# Tuning a minibinder against an integrating conjugative element protein

The target, an integrating conjugative element protein from Pseudomonadota: MLVITDSRHPVKTMGGERLIELDEAYRIEAELSAELPAEPEQATVLVKRRLNSGGTDLQRRIASAYQGVTDAWSLGITSIPAVVVDQRYVVYGEPDVARAVARIEQHRRAQP

The starting design, a 68-residue minibinder: NPPTTAERRFPDLFRLMPTPAAGRREIGRMRRRAARLGSPLAQRLMRSIEFLFLLLQLFREQDRRAAQ

Co-folded model of the target and the binder:
């Protein structure tokens, strides 16, 4: 079970779900772009230095953020918050994850 | 061939974009799809994918230079 949201759309979690916070990519960009010099070559050197000094922690953050964004993209998510079950059933705009799951389960039981 | 540092650090990204040329083609397809959908979320996701793709290119350049 997958929940996709951001800091502007808080959700009530039920436990055991994978949570994707889309803001993480923005936070990484802001950290790498902070107070860059105006000259492009100097800005590039500083960004490369920040990537290196961030070590494995920063690399894990980047990999995790990318995985979340590509998963949302591949599922065709069009709105947040989104609750996805079995990579197939989606509920949008329901911030209570347990309620969203209950709606999906009710829908599945009504199918022949 | 042994995996590059980029492949070890970002295995899922490398699987989708194994070369810089393949990555540029995939980004182009994604950008066109985001434009057709027109949704603010699709455009937001596309910006994040483009940014993360640029970071991958910087890691690949570092690996290539270190091998020389």
């Amino acid at each position: 079970m997958l929940v996709i949201t951001d800091s502007r759309h808080p959700v009530k979690t039920m436990g055991g779900e994978r949570l994707i916070e889309l803001d993480e990519a923005y936070r990484i960009e802001a950290e790498l772009s902070a107070e860059l010099p105006a000259e492009p070559e100097q800005a590039t050197v500083l960004v490369k230095r920040r990537l290196n000094s961030g070590g494995t922690d920063l690399q894990r953050r980047i990999a995790s953020a990318y995985q979340g964004v590509t998963d949302a993209w591949s599922l065709g998510i069009t709105s947040i918050p989104a609750v996805v079950v079995d990579q197939r059933y989606v509920v949008y705009g329901e911030p209570d994850v347990a309620r969203a799951v209950a709606r999906i389960e009710q829908h599945r039981r009504a199918q022949p | 061939n042994p995996p590059t540092t980029a492949e070890r650090r970002f295995p899922d990204l490398f699987r989708l974009m194994p070369t810089p040329a393949a990555g540029r083609r995939e980004i182009g397809r994604m950008r066109r799809r985001a434009a057709r959908l027109g949704s603010p979320l699709a455009q937001r996701l596309m910006r994040s994918i483009e940014f993360l793709f640029l970071l991958l290119q910087l890691f690949r350049e570092q690996d290539r230079r270190a091998a020389q």

The site is mostly helical. The binder's fourth helix lies along a hydrophobic surface that includes the target's Leu51, Ile62, Tyr66, Val69 and Trp73, and reaches the target loop from Ile77 to Ile80. Charged target residues, including Asp6, Asp23 and Lys48, supply salt bridges.

All structures and outcomes here are model predictions, untested by experiment. Each step makes one substitution in the running best binder, and only improvements are carried forward.

## Step 1: leucine 52 to isoleucine

Problem: With leucine 52 changed to isoleucine, is the binder predicted to hold the target more firmly?

Solution: No, about as firmly as before. Both side chains rest against the target's Tyr66, so moving the branch point at the same size seems to matter little.

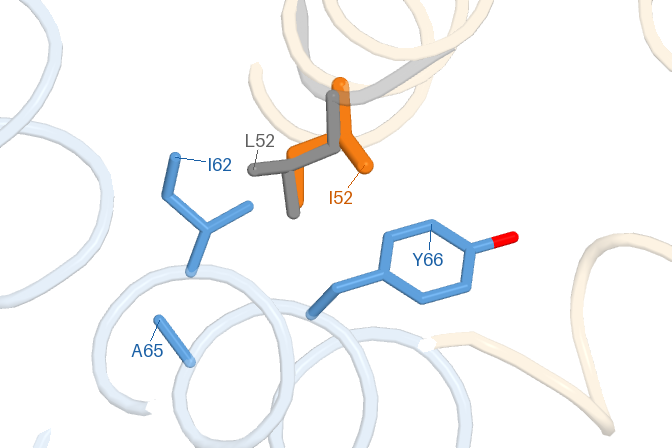
Leucine 52 (gray) to isoleucine (orange), with the target's Ile62, Ala65 and Tyr66 in blue. Here and below, any dashes link polar atoms that lie close in one sampled model; the discussion ignores those that don't recur across predictions.

## Step 2: isoleucine 49 to proline

Problem: Is predicted binding lower or higher after changing isoleucine 49 to proline?

Solution: Much lower. Ile49 sits against the target's Val69 and Trp73, whereas the variant cannot be placed reliably on the target. Proline lacks a backbone amide hydrogen and probably disrupts the binder's fourth helix.

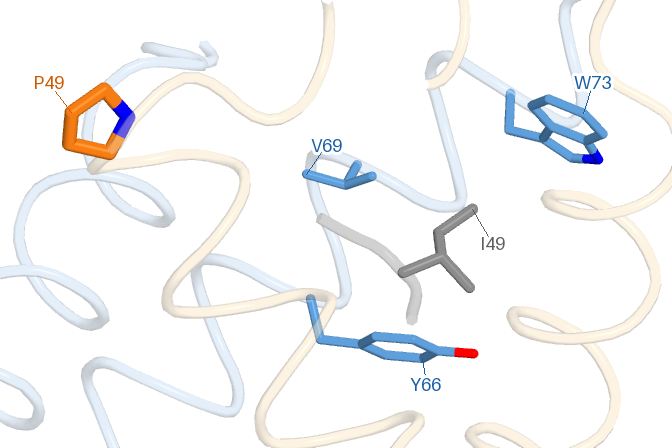
Isoleucine 49 to proline, overlaid on the earlier pose, with target Tyr66, Val69 and Trp73.

## Step 3: arginine 9 to leucine

Problem: Compared with the running best, does arginine 9 to leucine improve predicted binding?

Solution: Yes, it improves, and Leu9 is kept. In the first helix, Arg9 hydrogen-bonds to the target's Gln59. Leucine touches both Gln59 and the target's Ala63, while the binder's Arg8 takes over the hydrogen bond. The gain may come from adding nonpolar contact while preserving the polar link.

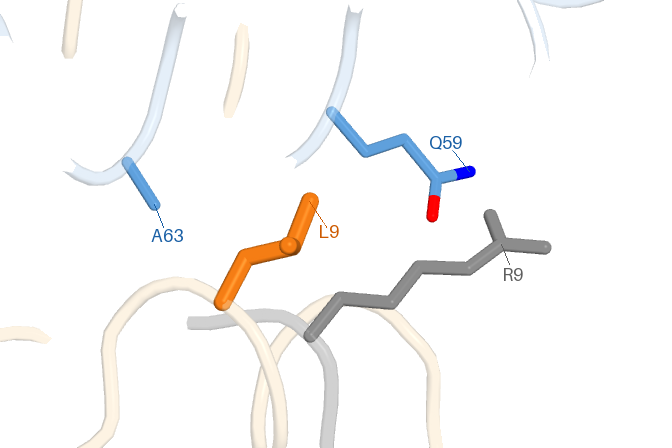
Arginine 9 to leucine, with target Gln59 and Ala63.

## Step 4: alanine 42 to glutamate

Problem: If alanine 42 becomes glutamate, would you expect a stronger or weaker binder?

Solution: Neither; the prediction is comparable. Alanine grazes the target's Trp73, and glutamate only skims that residue and the adjoining loop. Elsewhere, gains such as a hydrogen bond from binder Ser48 to target Glu29 may offset the salt bridges that binder Arg44 loses.

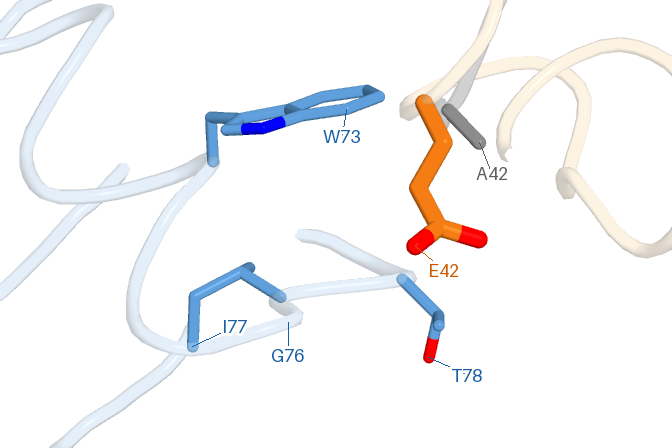
Alanine 42 to glutamate, with target Trp73, Gly76, Ile77 and Thr78.

## Step 5: serine 48 to glutamine

Problem: With serine 48 changed to glutamine, is a firmer hold on the target predicted?

Solution: Yes, a firmer one, and Gln48 joins the running best. It keeps serine's contact with the target's Val69 and adds a hydrogen bond to the backbone of target Leu22. The longer side chain apparently reaches a partner that serine cannot.

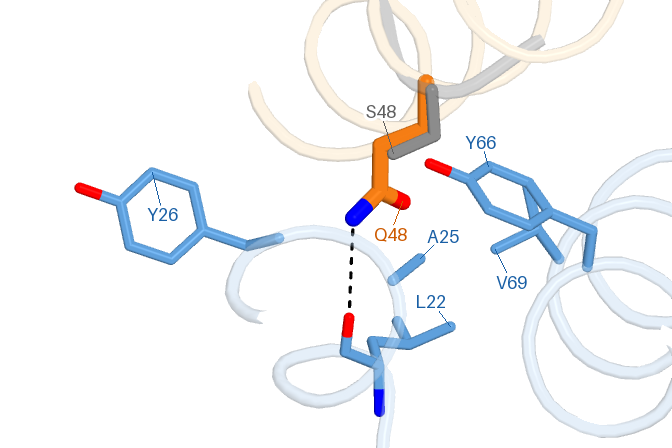
Serine 48 to glutamine, with target Leu22, Ala25, Tyr26, Tyr66 and Val69.

## Step 6: leucine 9 to threonine

Problem: Is computed binding lower or higher after changing leucine 9 to threonine?

Solution: Much lower. Leucine leans on the target's Gln59, but threonine finds no lasting contact, and binder Arg8 loses its hydrogen bond to Gln59. Shorter and less suited to helices, threonine may unsettle this whole patch.

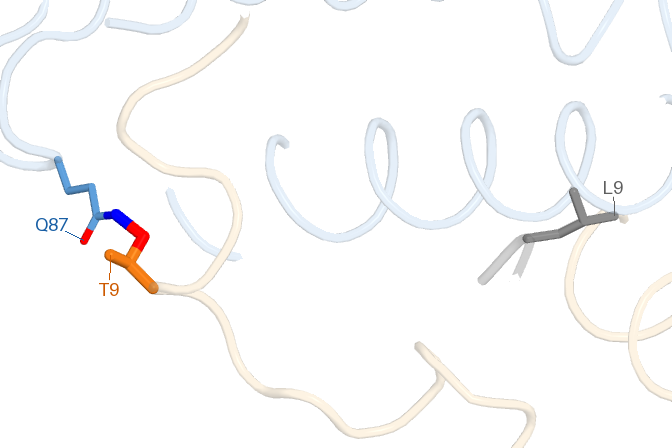
Leucine 9 to threonine, with the old binder overlaid on the new pose and target Gln87 drawn.

## Step 7: leucine 41 to tryptophan

Problem: Against the running best, does leucine 41 to tryptophan improve modelled binding?

Solution: No, it declines. Tryptophan keeps leucine's contacts with the target's Ile77, Thr78 and Ser79 and adds Ile80. However, binder Arg44 loses its packing against target Asp6 and its salt bridge to target Asp23, suggesting that the bulky ring disturbs its neighbour.

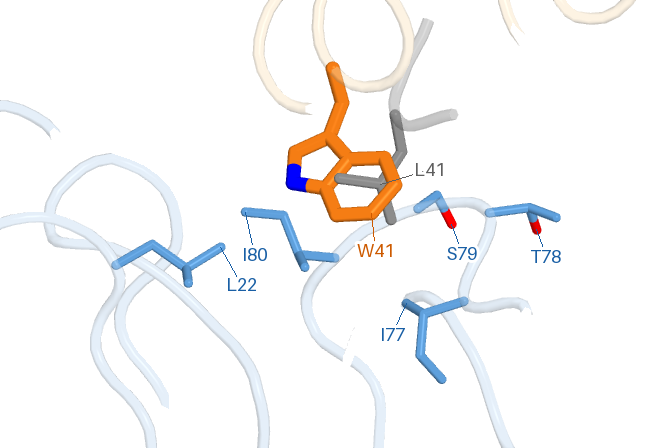
Leucine 41 to tryptophan, with target Leu22 and Ile77 through Ile80.

## Step 8: glutamine 48 to isoleucine

Problem: If glutamine 48 becomes isoleucine, would you expect a stronger or weaker binder?

Solution: Far weaker, the model predicts. Isoleucine touches the target's Ala25, Tyr26 and Tyr66 as well as Val69, but cannot hydrogen-bond to the Leu22 backbone. Polar links to target Lys48 and Asn52 also vanish. Extra hydrophobic contact seems a poor exchange for these bonds.

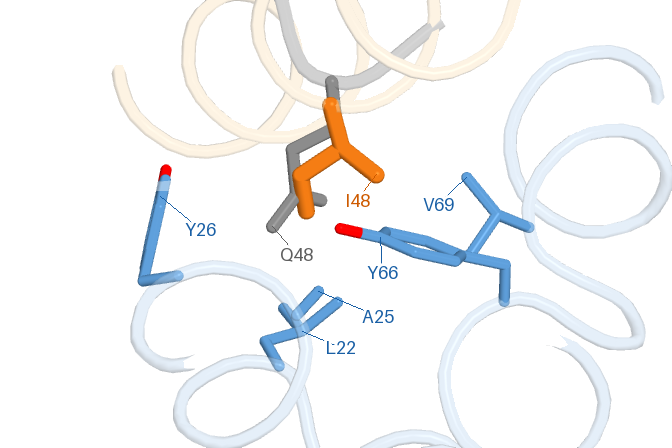
Glutamine 48 to isoleucine, with target Leu22, Ala25, Tyr26, Tyr66 and Val69.

## Step 9: phenylalanine 59 to tryptophan

Problem: With phenylalanine 59 changed to tryptophan, is the binder predicted to hold on more firmly?

Solution: No, about as firmly as before. Both rings meet the target's Leu51, and tryptophan also reaches its Ile62. The larger ring appears to fit without adding any clear benefit.

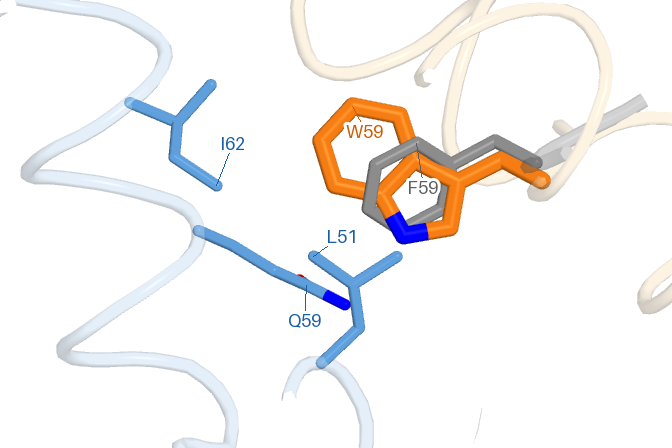
Phenylalanine 59 to tryptophan, with target Leu51, Gln59 and Ile62.

## Step 10: leucine 52 to alanine

Problem: Is predicted binding lower or higher after changing leucine 52 to alanine?

Solution: Much higher, and Ala52 is carried forward. Alanine still touches the target's Tyr66, while binder Phe10, Gln48 and Leu55 gain contacts with target Tyr66, Ala25 and Leu32, respectively. A smaller side chain may let the surrounding surfaces settle together, outweighing a lost contact with target Lys48 and a lost hydrogen bond to target Asn52.

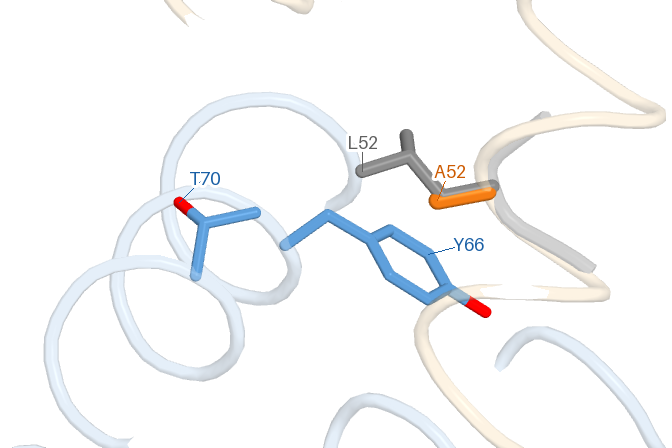
Leucine 52 to alanine, with target Tyr66 and Thr70.

## Step 11: alanine 52 to glycine

Problem: Compared with the running best, does alanine 52 to glycine improve predicted binding?

Solution: No, it is on a par, so alanine stays. Glycine hardly reaches the target's Tyr66, but binder Leu55 now meets that ring. Smallness may matter more here than alanine's own contact.

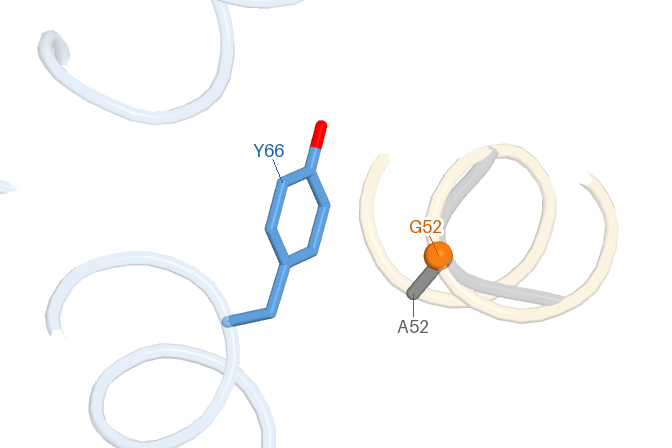
Alanine 52 to glycine, with target Tyr66.

## Step 12: leucine 45 to methionine

Problem: If leucine 45 becomes methionine, would you expect a stronger or weaker binder?

Solution: Neither; predicted binding is comparable. Methionine loses the target's Leu22 but keeps its Val69, Ala72 and Trp73. This nonpolar patch seems to accept either of these similarly sized hydrophobic side chains.

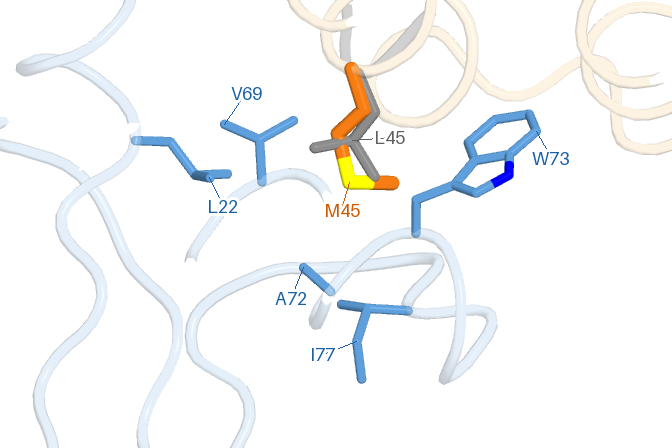
Leucine 45 to methionine, with target Leu22, Val69, Ala72, Trp73 and Ile77.

## Step 13: leucine 13 to tyrosine

Problem: With leucine 13 changed to tyrosine, is the binder predicted to hold the target more firmly?

Solution: No, less firmly. From the second helix, tyrosine keeps leucine's contact with the target's Thr70 and adds a hydrogen bond to it, and binder Asp12 now touches Thr70 too. These contacts do not explain the decline.

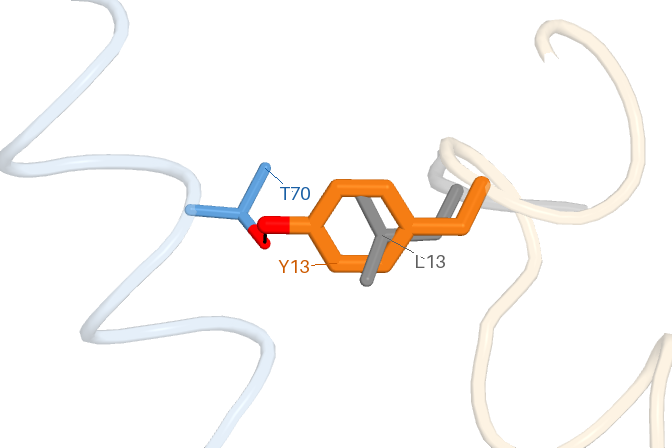
Leucine 13 to tyrosine, with target Thr70.

## Step 14: leucine 41 to phenylalanine

Problem: Is modelled binding lower or higher after changing leucine 41 to phenylalanine?

Solution: Neither; essentially the same. Phenylalanine covers the same target loop and adds target Leu22, while binder Met46 loses contact with target Trp73. Unlike tryptophan, it leaves binder Arg44's contacts intact, which may be why it is tolerated.

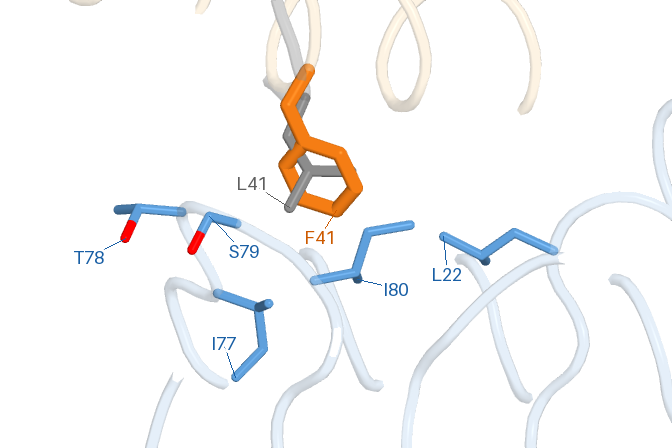
Leucine 41 to phenylalanine, with target Leu22 and Ile77 through Ile80.

## Step 15: methionine 46 to leucine

Problem: Against the running best, does methionine 46 to leucine improve computed binding?

Solution: No, it is on a par. Methionine lies against the target's Trp73, which leucine only brushes. A new salt bridge between binder Arg47 and target Glu29 may make up the difference.

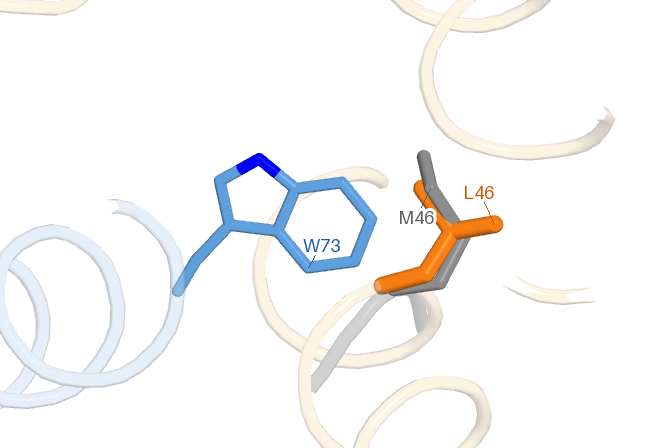
Methionine 46 to leucine, with target Trp73.

## Step 16: asparagine 1 to glutamine

Problem: If asparagine 1 becomes glutamine, would you expect a stronger or weaker binder?

Solution: Neither; the prediction is much as before. At the very start of the binder chain, neither amide side chain makes lasting contact with the target.

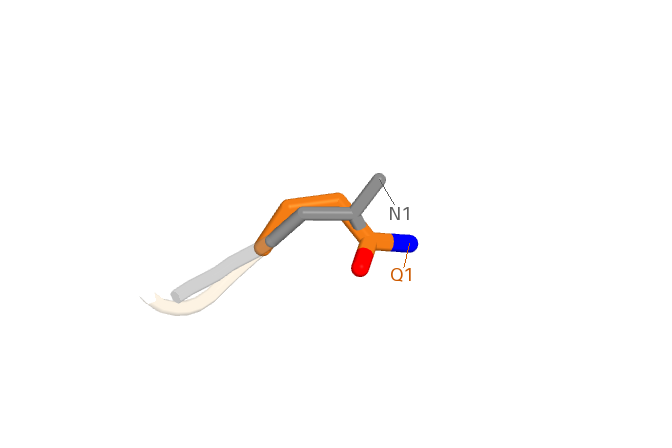
Asparagine 1 to glutamine, with no target residue near enough to draw.

## Step 17: leucine 41 to serine

Problem: With leucine 41 changed to serine, is the binder predicted to hold on more firmly?

Solution: No, about as firmly as before. Serine keeps the target's Thr78 and Ser79 but loses its Ile77 and Ile80. Binder Ser39 now touches Thr78 and hydrogen-bonds to its backbone, perhaps compensating for the missing hydrophobic contact.

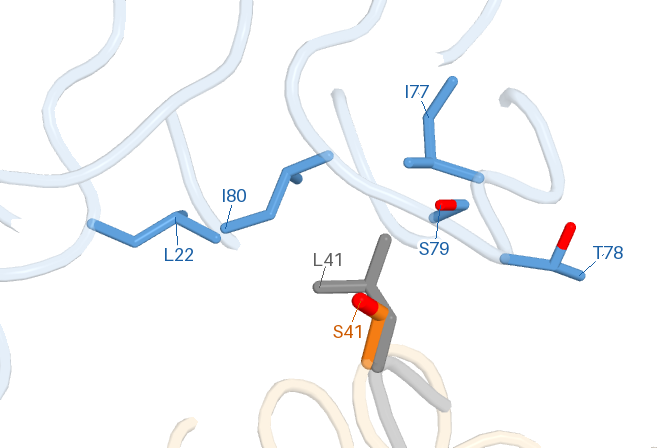
Leucine 41 to serine, with target Leu22 and Ile77 through Ile80.

## The overall best design

The best design comes from step 10 and combines arginine 9 to leucine, serine 48 to glutamine and leucine 52 to alanine. It is predicted to bind far better than the start, with a confidently modelled interface.

Its sequence: NPPTTAERLFPDLFRLMPTPAAGRREIGRMRRRAARLGSPLAQRLMRQIEFAFLLLQLFREQDRRAAQ

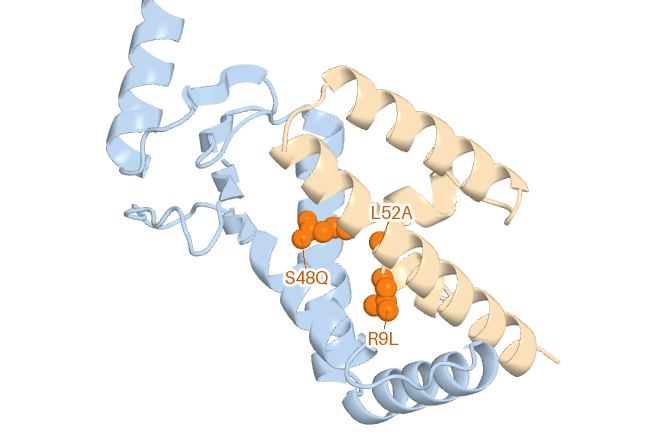
The whole complex, with the target pale blue, the binder pale orange and the side chains changed from the start as orange spheres.

## What this target wants from a binder

The predictions favor a hydrophobic face on the binder's fourth helix, with Leu45 and Ile49 against the target's Val69 and Trp73, and Leu55 and Phe59 against the target's Leu51. Binder Met30, Arg33 and Ala34 also gather around Trp73. Binder Arg44 pairs with target Asp6 and Asp23, and binder Glu61 with target Lys48.

Three binder positions show the clearest preferences. Position 52 favors a small residue opposite the target's Tyr66, with alanine and glycine doing about equally well. Position 48 favors glutamine, whose amide reaches the backbone of target Leu22. Position 9 favors leucine beside the target's Gln59, leaving binder Arg8 to supply the hydrogen bond. Position 41 is more permissive, accepting leucine, phenylalanine or serine.

The predictions weigh heavily against proline at 49, threonine at 9 and isoleucine at 48. They also disfavor leucine-sized bulk at 52, tryptophan at 41 and tyrosine at 13. A side chain that touches more of the target does not necessarily make a better design, so each substitution is best judged together with what its neighbours gain or lose.